The target was a bacterial XRE family transcriptional regulator.

Target sequence: MNVQIINKNGRPEWAIIPYDEYIRLKEEAEMLQDVADFDAAKEALEQGEELIPSEVTFAILDGENPIRIWRNFRALTQQELADKAGISKPYLSQIETGKRTGTAEVLAAIADALGVTVDDVMPVEIREG

Starting binder: MSKEEAVPEKKRELRRKARRGLPVTPEDVKEVIRALSEVFGEEIGYSLVQSALRLVKKLLRRR

Here is the predicted structure of the unmutated complex.
């Protein structure tokens, strides 16, 4: 691979490579990571990781609110989740409908109450071309 | 190609689509989930769900 190094203050800071070589490296790294992730997932299942019906994931991908979807999967009412997360039911309702954005602390409390991570309660934005 | 090999390959195809500026749709990502379901059944491990959702977020975000 042909690499040109650009120094700043006597230290390497930038490297220039042909774009096609950059893409090949990127794709190779992504494939290695995908294989490693798949292997790690098989190990996690052997260790008793929770199984999630694919319709949970599909609903989130379809734009439904992740907090509501995970709450329903856990078989909790809004009141029950609000109690576990230490917030009011009206506040939880506003977060689920998008009328309010919860603080990081509130979202963490909700995620903990649902047994998932904060990232799992954040909406997924899917662009339509 | 085995069912297990199809999952990384499907992810690779999706990334190439996004790199060419073509829209990534909910159906594209559902195809990755369906490929996982072919291997693991209709219930899949939580870590695989997270991985799929992270891929969607990564591909839909512009820097």
């Amino acid at each position: 691979m042909n690499v040109q190094i650009i120094n700043k203050n006597g230290r390497p800071e930038w490297a220039i490579i042909p774009y096609d070589e950059y893409i090949r490296l990127k794709e190779e790294a992504e494939m290695l990571q995908d294989v490693a992730d798949f292997d790690a997932a098989k190990e996690a299942l052997e260790q008793g990781e929770e199984l999630i019906p694919s319709e949970v994931t599909f609903a989130i991908l379809d734009g439904e609110n992740p907090i509501r979807i995970w709450r329903n999967f856990r078989a909790l009412t809004q009141q029950e989740l609000a109690d576990k997360a230490g917030i009011s039911k009206p506040y939880l309702s506003q977060i689920e409908t998008g009328k309010r954005t919860g603080t990081a602390e509130v979202l963490a409390a909700i995620a903990d109450a649902l047994g998932v991570t904060v990232d799992d309660v954040m909406p997924v934005e899917i662009r339509e071309g | 190609m085995s069912k297990e090999e199809a999952v990384p390959e499907k992810k690779r195809e999706l990334r190439r689509k996004a790199r060419r500026g073509l829209p990534v749709t909910p159906e594209d990502v559902k195809e990755v989930i369906r490929a996982l379901s072919e291997v693991f059944g209709e219930e899949i491990g939580y870590s695989l769900v997270q991985s799929a959702l992270r891929l969607v977020k990564k591909l839909l975000r512009r820097r």

All structures and binding outcomes here were computed, and none was measured experimentally.

The first design carried Y46M. Binder Tyr46 had packed against target Glu49, Ile52, Trp70, Val116 and Asp120, and hydrogen-bonded to Thr117 and Asp120. Predicted affinity matched that of the starting binder, which remained the template, the best design so far. Methionine lost those hydrogen bonds but kept the Glu49, Ile52 and Trp70 packing and a backbone bond to target Glu50, which may have sufficed.

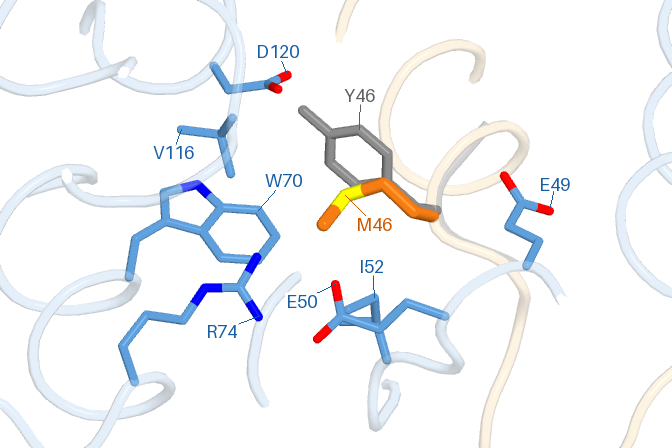
Y46M near target Glu49, Ile52, Trp70 and Asp120, with the old side chain gray, the new one orange and target residues blue. Throughout, dashed lines are the polar contacts of just the one model drawn; the text follows the consensus of the predictions, so the two can differ.

F40M replaced a ring in the binder's second helix that rested on target Phe38, Lys42 and Leu45. Predicted affinity was lower. The complex could not be modelled reliably, so any explanation is tentative, but a flexible chain may substitute poorly for a flat ring.

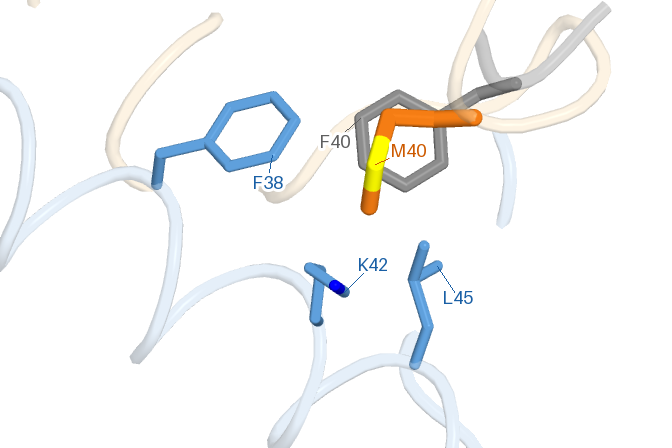
F40M, overlaid on the template's pose, with target Phe38, Lys42 and Leu45.

I44L and L48Q came together. Binder Ile44, in a loop, had a backbone hydrogen bond to target Ile52, and Leu48, in the third helix, touched target Ala41. The pair gave higher predicted affinity and became the template. Both contacts persisted, while binder Gln50 gained packing on target Asp120 and binder Glu42 lost its backbone bond to target Ser54. These shifts did not clearly explain the gain, and neither mutation could be credited alone.

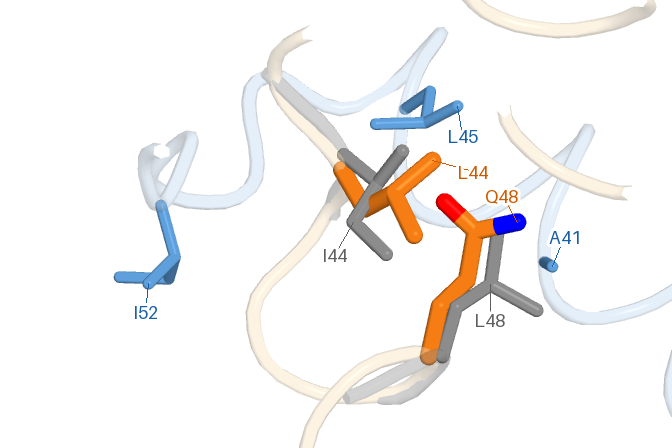
I44L and L48Q with target Ala41, Leu45 and Ile52.

F40V again changed the binder ring lying against target Phe38, Lys42 and Leu45. Predicted affinity was far lower. Valine only grazed Leu45, and neighboring binder Val39 lost contact with Phe38. The short side chain probably left this hydrophobic patch unfilled.

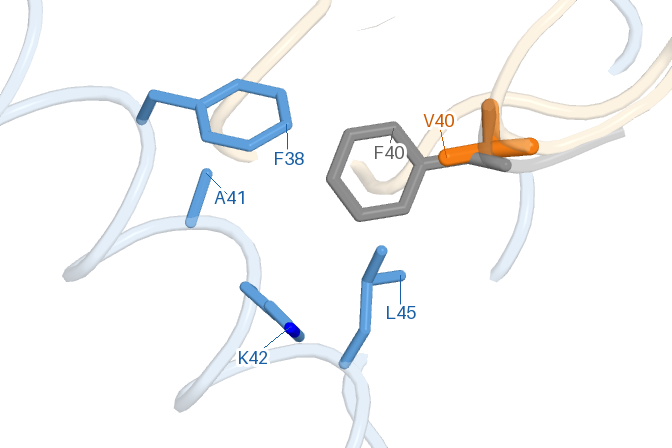
F40V with target Phe38, Ala41, Lys42 and Leu45.

In the binder's first helix, P8F replaced a proline that touched target Met31. Predicted affinity came out higher, and the mutation joined the template. Phenylalanine reached Asp34, Val35 and Phe38 as well as Met31, likely burying more of the target helix's nonpolar face. Removing proline may also have steadied the binder's helix.

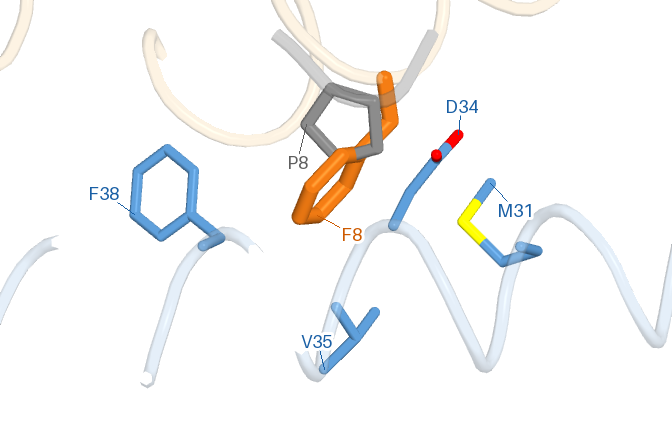
P8F with target Met31, Asp34, Val35 and Phe38.

V49F altered a third-helix valine seated against target Ile52 and Thr57. This design had lower predicted affinity. The ring added contacts with target Ile60, Trp70 and Asp120, but binder Tyr46 lost its packing on Glu49, and binder Gln50 its packing on Asp120. The extra bulk seemed to disturb its neighbors.

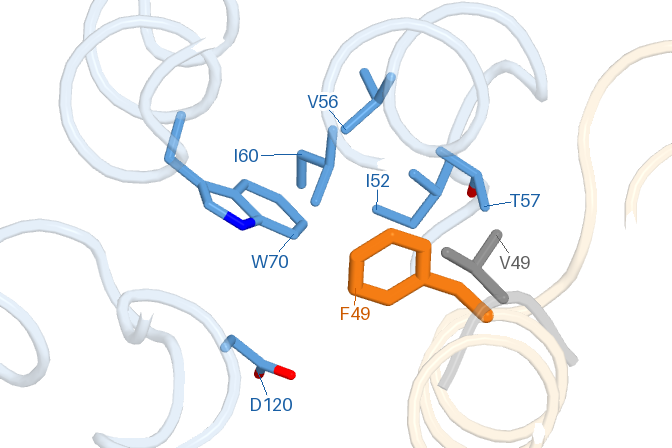
V49F with target Ile52, Thr57, Ile60, Trp70 and Asp120.

L22E changed a binder loop residue with no consistent target contact. Predicted affinity held level, and the template stood. Glutamate found no lasting partner either, which probably explains why the charge mattered little.

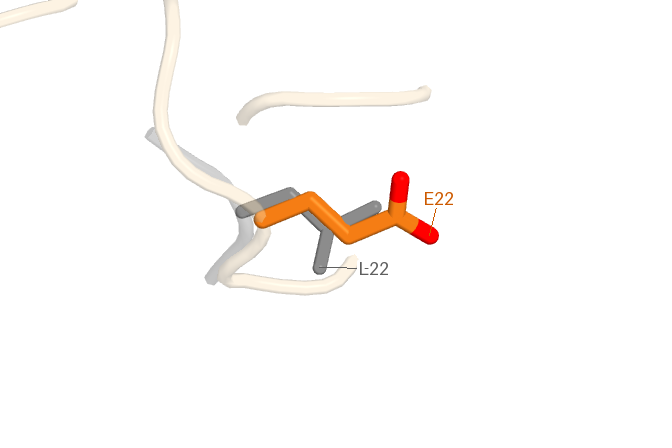
L22E, with no target residue near enough to draw.

I33V shortened a second-helix side chain that lay on target Thr57 and Phe58. With predicted affinity about the same, it was not adopted. Valine kept Phe58 but lost Thr57, suggesting that the latter contact was dispensable.

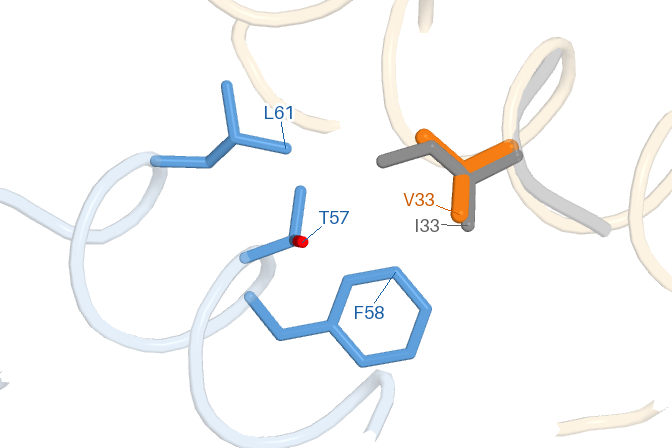
I33V with target Thr57, Phe58 and Leu61.

P23E replaced a binder loop proline that touched the target's last residue, Gly129. Predicted affinity was essentially unchanged, as was the template. Glutamate only brushed Arg127, Glu128 and Gly129, a tail that may be too mobile to offer much grip.

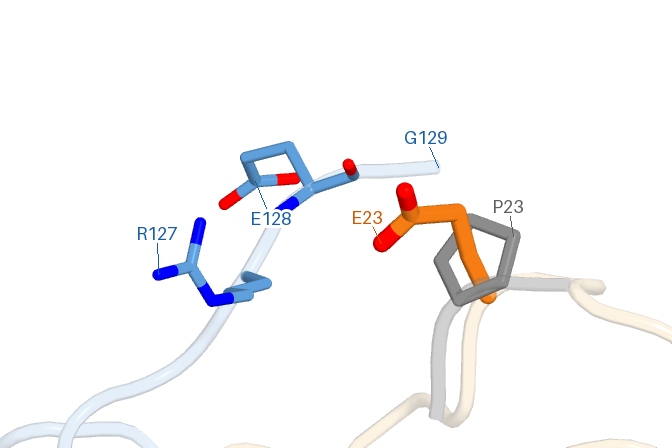
P23E with target Arg127, Glu128 and Gly129.

The next design combined R16K and S47K. Binder Arg16 had formed a salt bridge with target Glu27, and Ser47 had hydrogen-bonded to target Glu49 through both backbone and side chain. Together they lowered predicted affinity. Lys16 scarcely reached Glu27, while Lys47 kept the backbone bond and packed on Glu49 without forming a salt bridge. Either lost polar interaction could have been responsible.

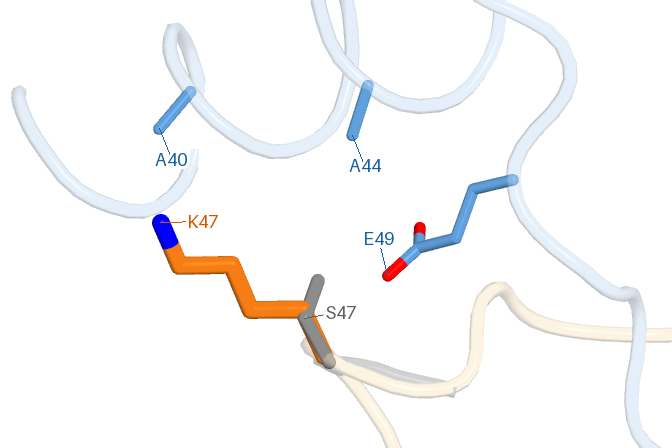
S47K with target Ala40, Ala44 and Glu49.

V24I and K58R changed a binder loop valine that grazed target Ile126 and a third-helix lysine with no stable partner. Predicted affinity was comparable, so neither was kept. Both replacements stayed as peripheral as the originals, although binder Leu53 and Val56 lost packing on target Ile60 and Val124, respectively.

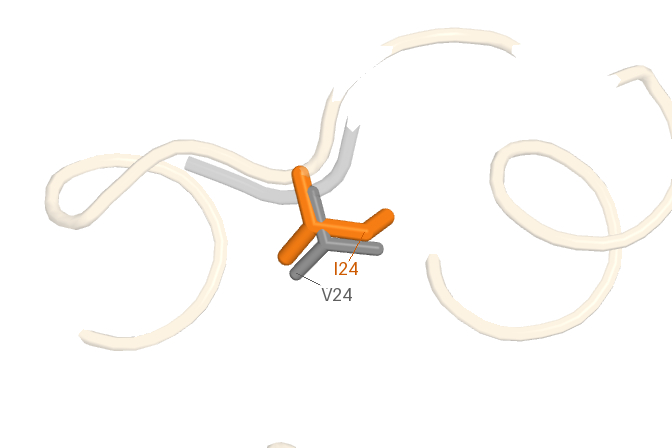
V24I, with no target residue close enough to show.

V49Y was paired with K57R. Binder Val49 sat against target Ile52 and Thr57, while Lys57 salt-bridged to target Asp119, bonded to the backbones of Asp119 and Met122, and packed on Val124. The result was lower predicted affinity. Tyrosine hydrogen-bonded to target Trp70, but binder Tyr46 and Gln50 lost the same packing as with V49F, again suggesting crowding. Arginine kept only the backbone bonds and may have shared the blame.

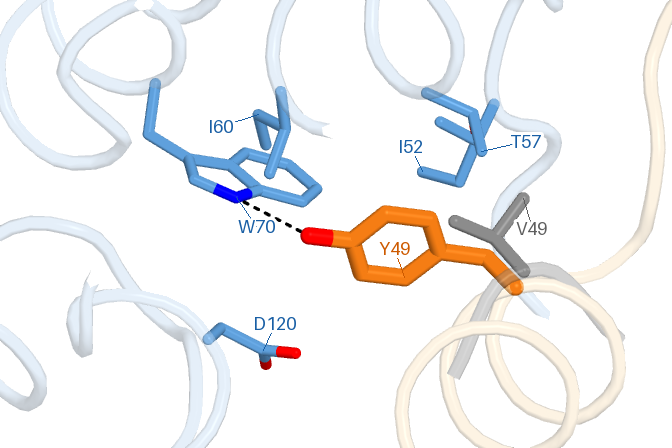
V49Y with target Ile52, Thr57, Ile60, Trp70 and Asp120.

A52I enlarged a third-helix residue that had no persistent contact with the target. Predicted affinity was higher, making this the new template. Isoleucine made no such contact either, but binder Lys11 gained a salt bridge to target Asp34, and binder Phe40 reached target Ala41, while binder Leu53 left target Thr57. The benefit was presumably indirect, perhaps from better packing within the binder.

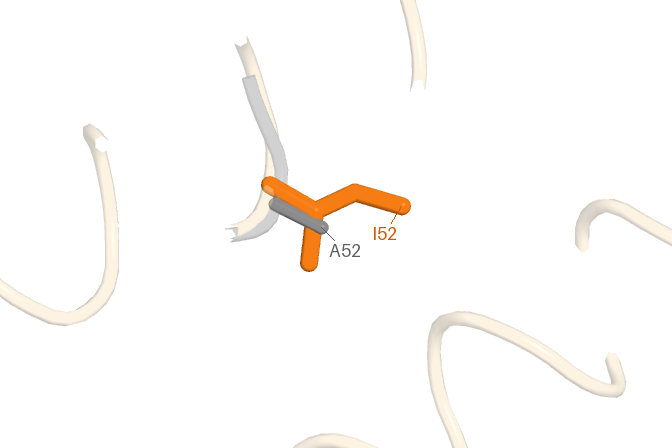
A52I, with no target residue within drawing range.

P26D and F40L changed opposite ends of the binder's second helix. Pro26 had packed on target Leu61 and Ile126, and Phe40 on target Phe38, Ala41, Lys42 and Leu45. Predicted affinity ended up lower. Aspartate gave up the nonpolar contacts and sat near the like-charged target Asp62, while leucine lost Ala41. Both changes were plausible causes.

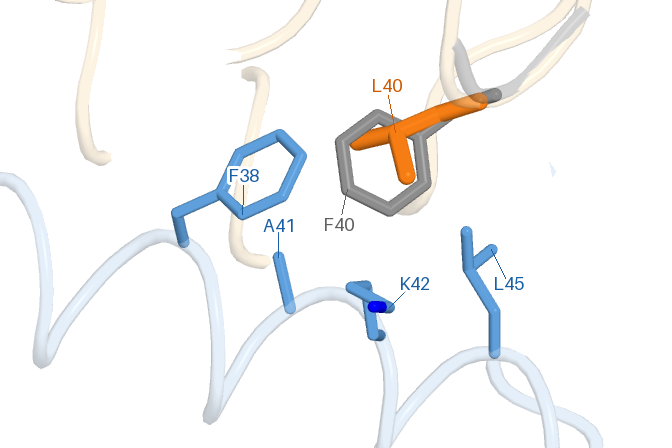
F40L with target Phe38, Ala41, Lys42 and Leu45.

R19V came with G45E. Binder Arg19 had a salt bridge to target Glu27, and loop residue Gly45 lay lightly against target Leu45 and the stretch from Glu49 to Ile52. Far lower predicted affinity followed. Valine lost the bridge. Glutamate packed on target Ala44, Leu45, Glu49 and Leu51 and bonded to the Leu45 backbone, while binder Phe40 lost Leu45. Crowding of this tight spot, the missing bridge, or both could account for the drop.

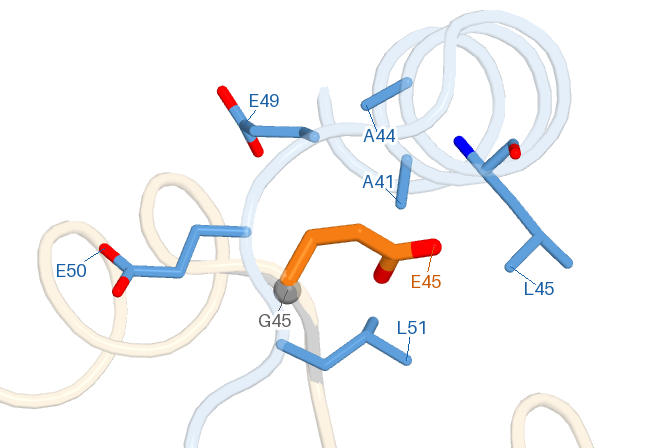
G45E with target Ala44, Leu45, Glu49 and Leu51.

P23Q and Q50D changed a binder proline that skimmed target Glu128 and a glutamine that hydrogen-bonded to target Thr117 and Asp120. Predicted affinity hardly moved, and the template was retained. Gln23 only grazed target Arg127. Asp50 kept the Thr117 bond but faced the like charge of Asp120, and binder Lys57 lost its bridge to target Asp119. A new bridge from binder Glu4 to target Lys42 may have partly compensated.

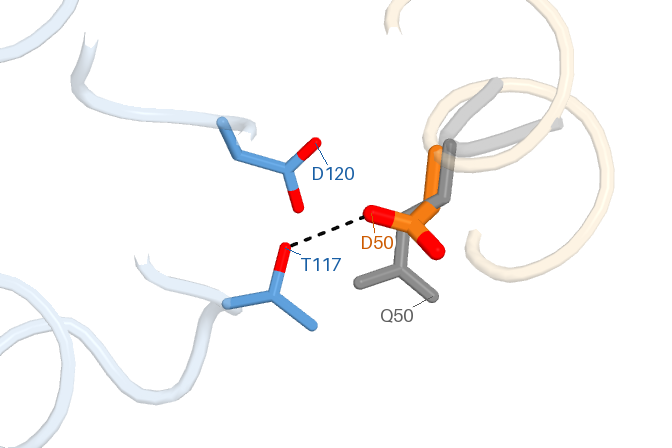
Q50D with target Thr117 and Asp120.

The best design overall carried P8F, I44L, L48Q and A52I. Its predicted affinity was far higher than the starting binder's, and its interface was modelled with confidence.

Final binder: MSKEEAVFEKKRELRRKARRGLPVTPEDVKEVIRALSEVFGEELGYSQVQSILRLVKKLLRRR

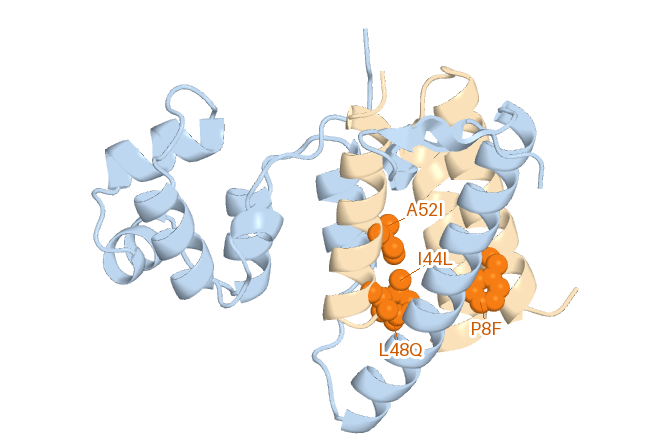
The final complex, with the target pale blue, the binder pale orange and mutated side chains as orange spheres.

The predictions favored phenylalanine at binder positions 8 and 40, covering the target helix from Met31 to Leu45. They also favored compact valine at 49 against target Ile52 and Thr57, isoleucine at 52 away from the interface, and Leu44 with Gln48 as a pair. Binder position 46 accepted tyrosine or methionine against target Trp70, and 33 accepted isoleucine or valine against target Phe58.

Evidence from paired mutations was less certain, but supported keeping binder Arg16 and Arg19 opposite target Glu27, Lys57 opposite target Asp119, Pro26 on target Leu61, and small Gly45 and Ser47 beside target Glu49. The predictions argued against replacing binder Phe40 with a smaller or more flexible residue, putting an aromatic ring at 49, or giving up those salt bridges, and offered little reward for changing binder positions 22 to 24.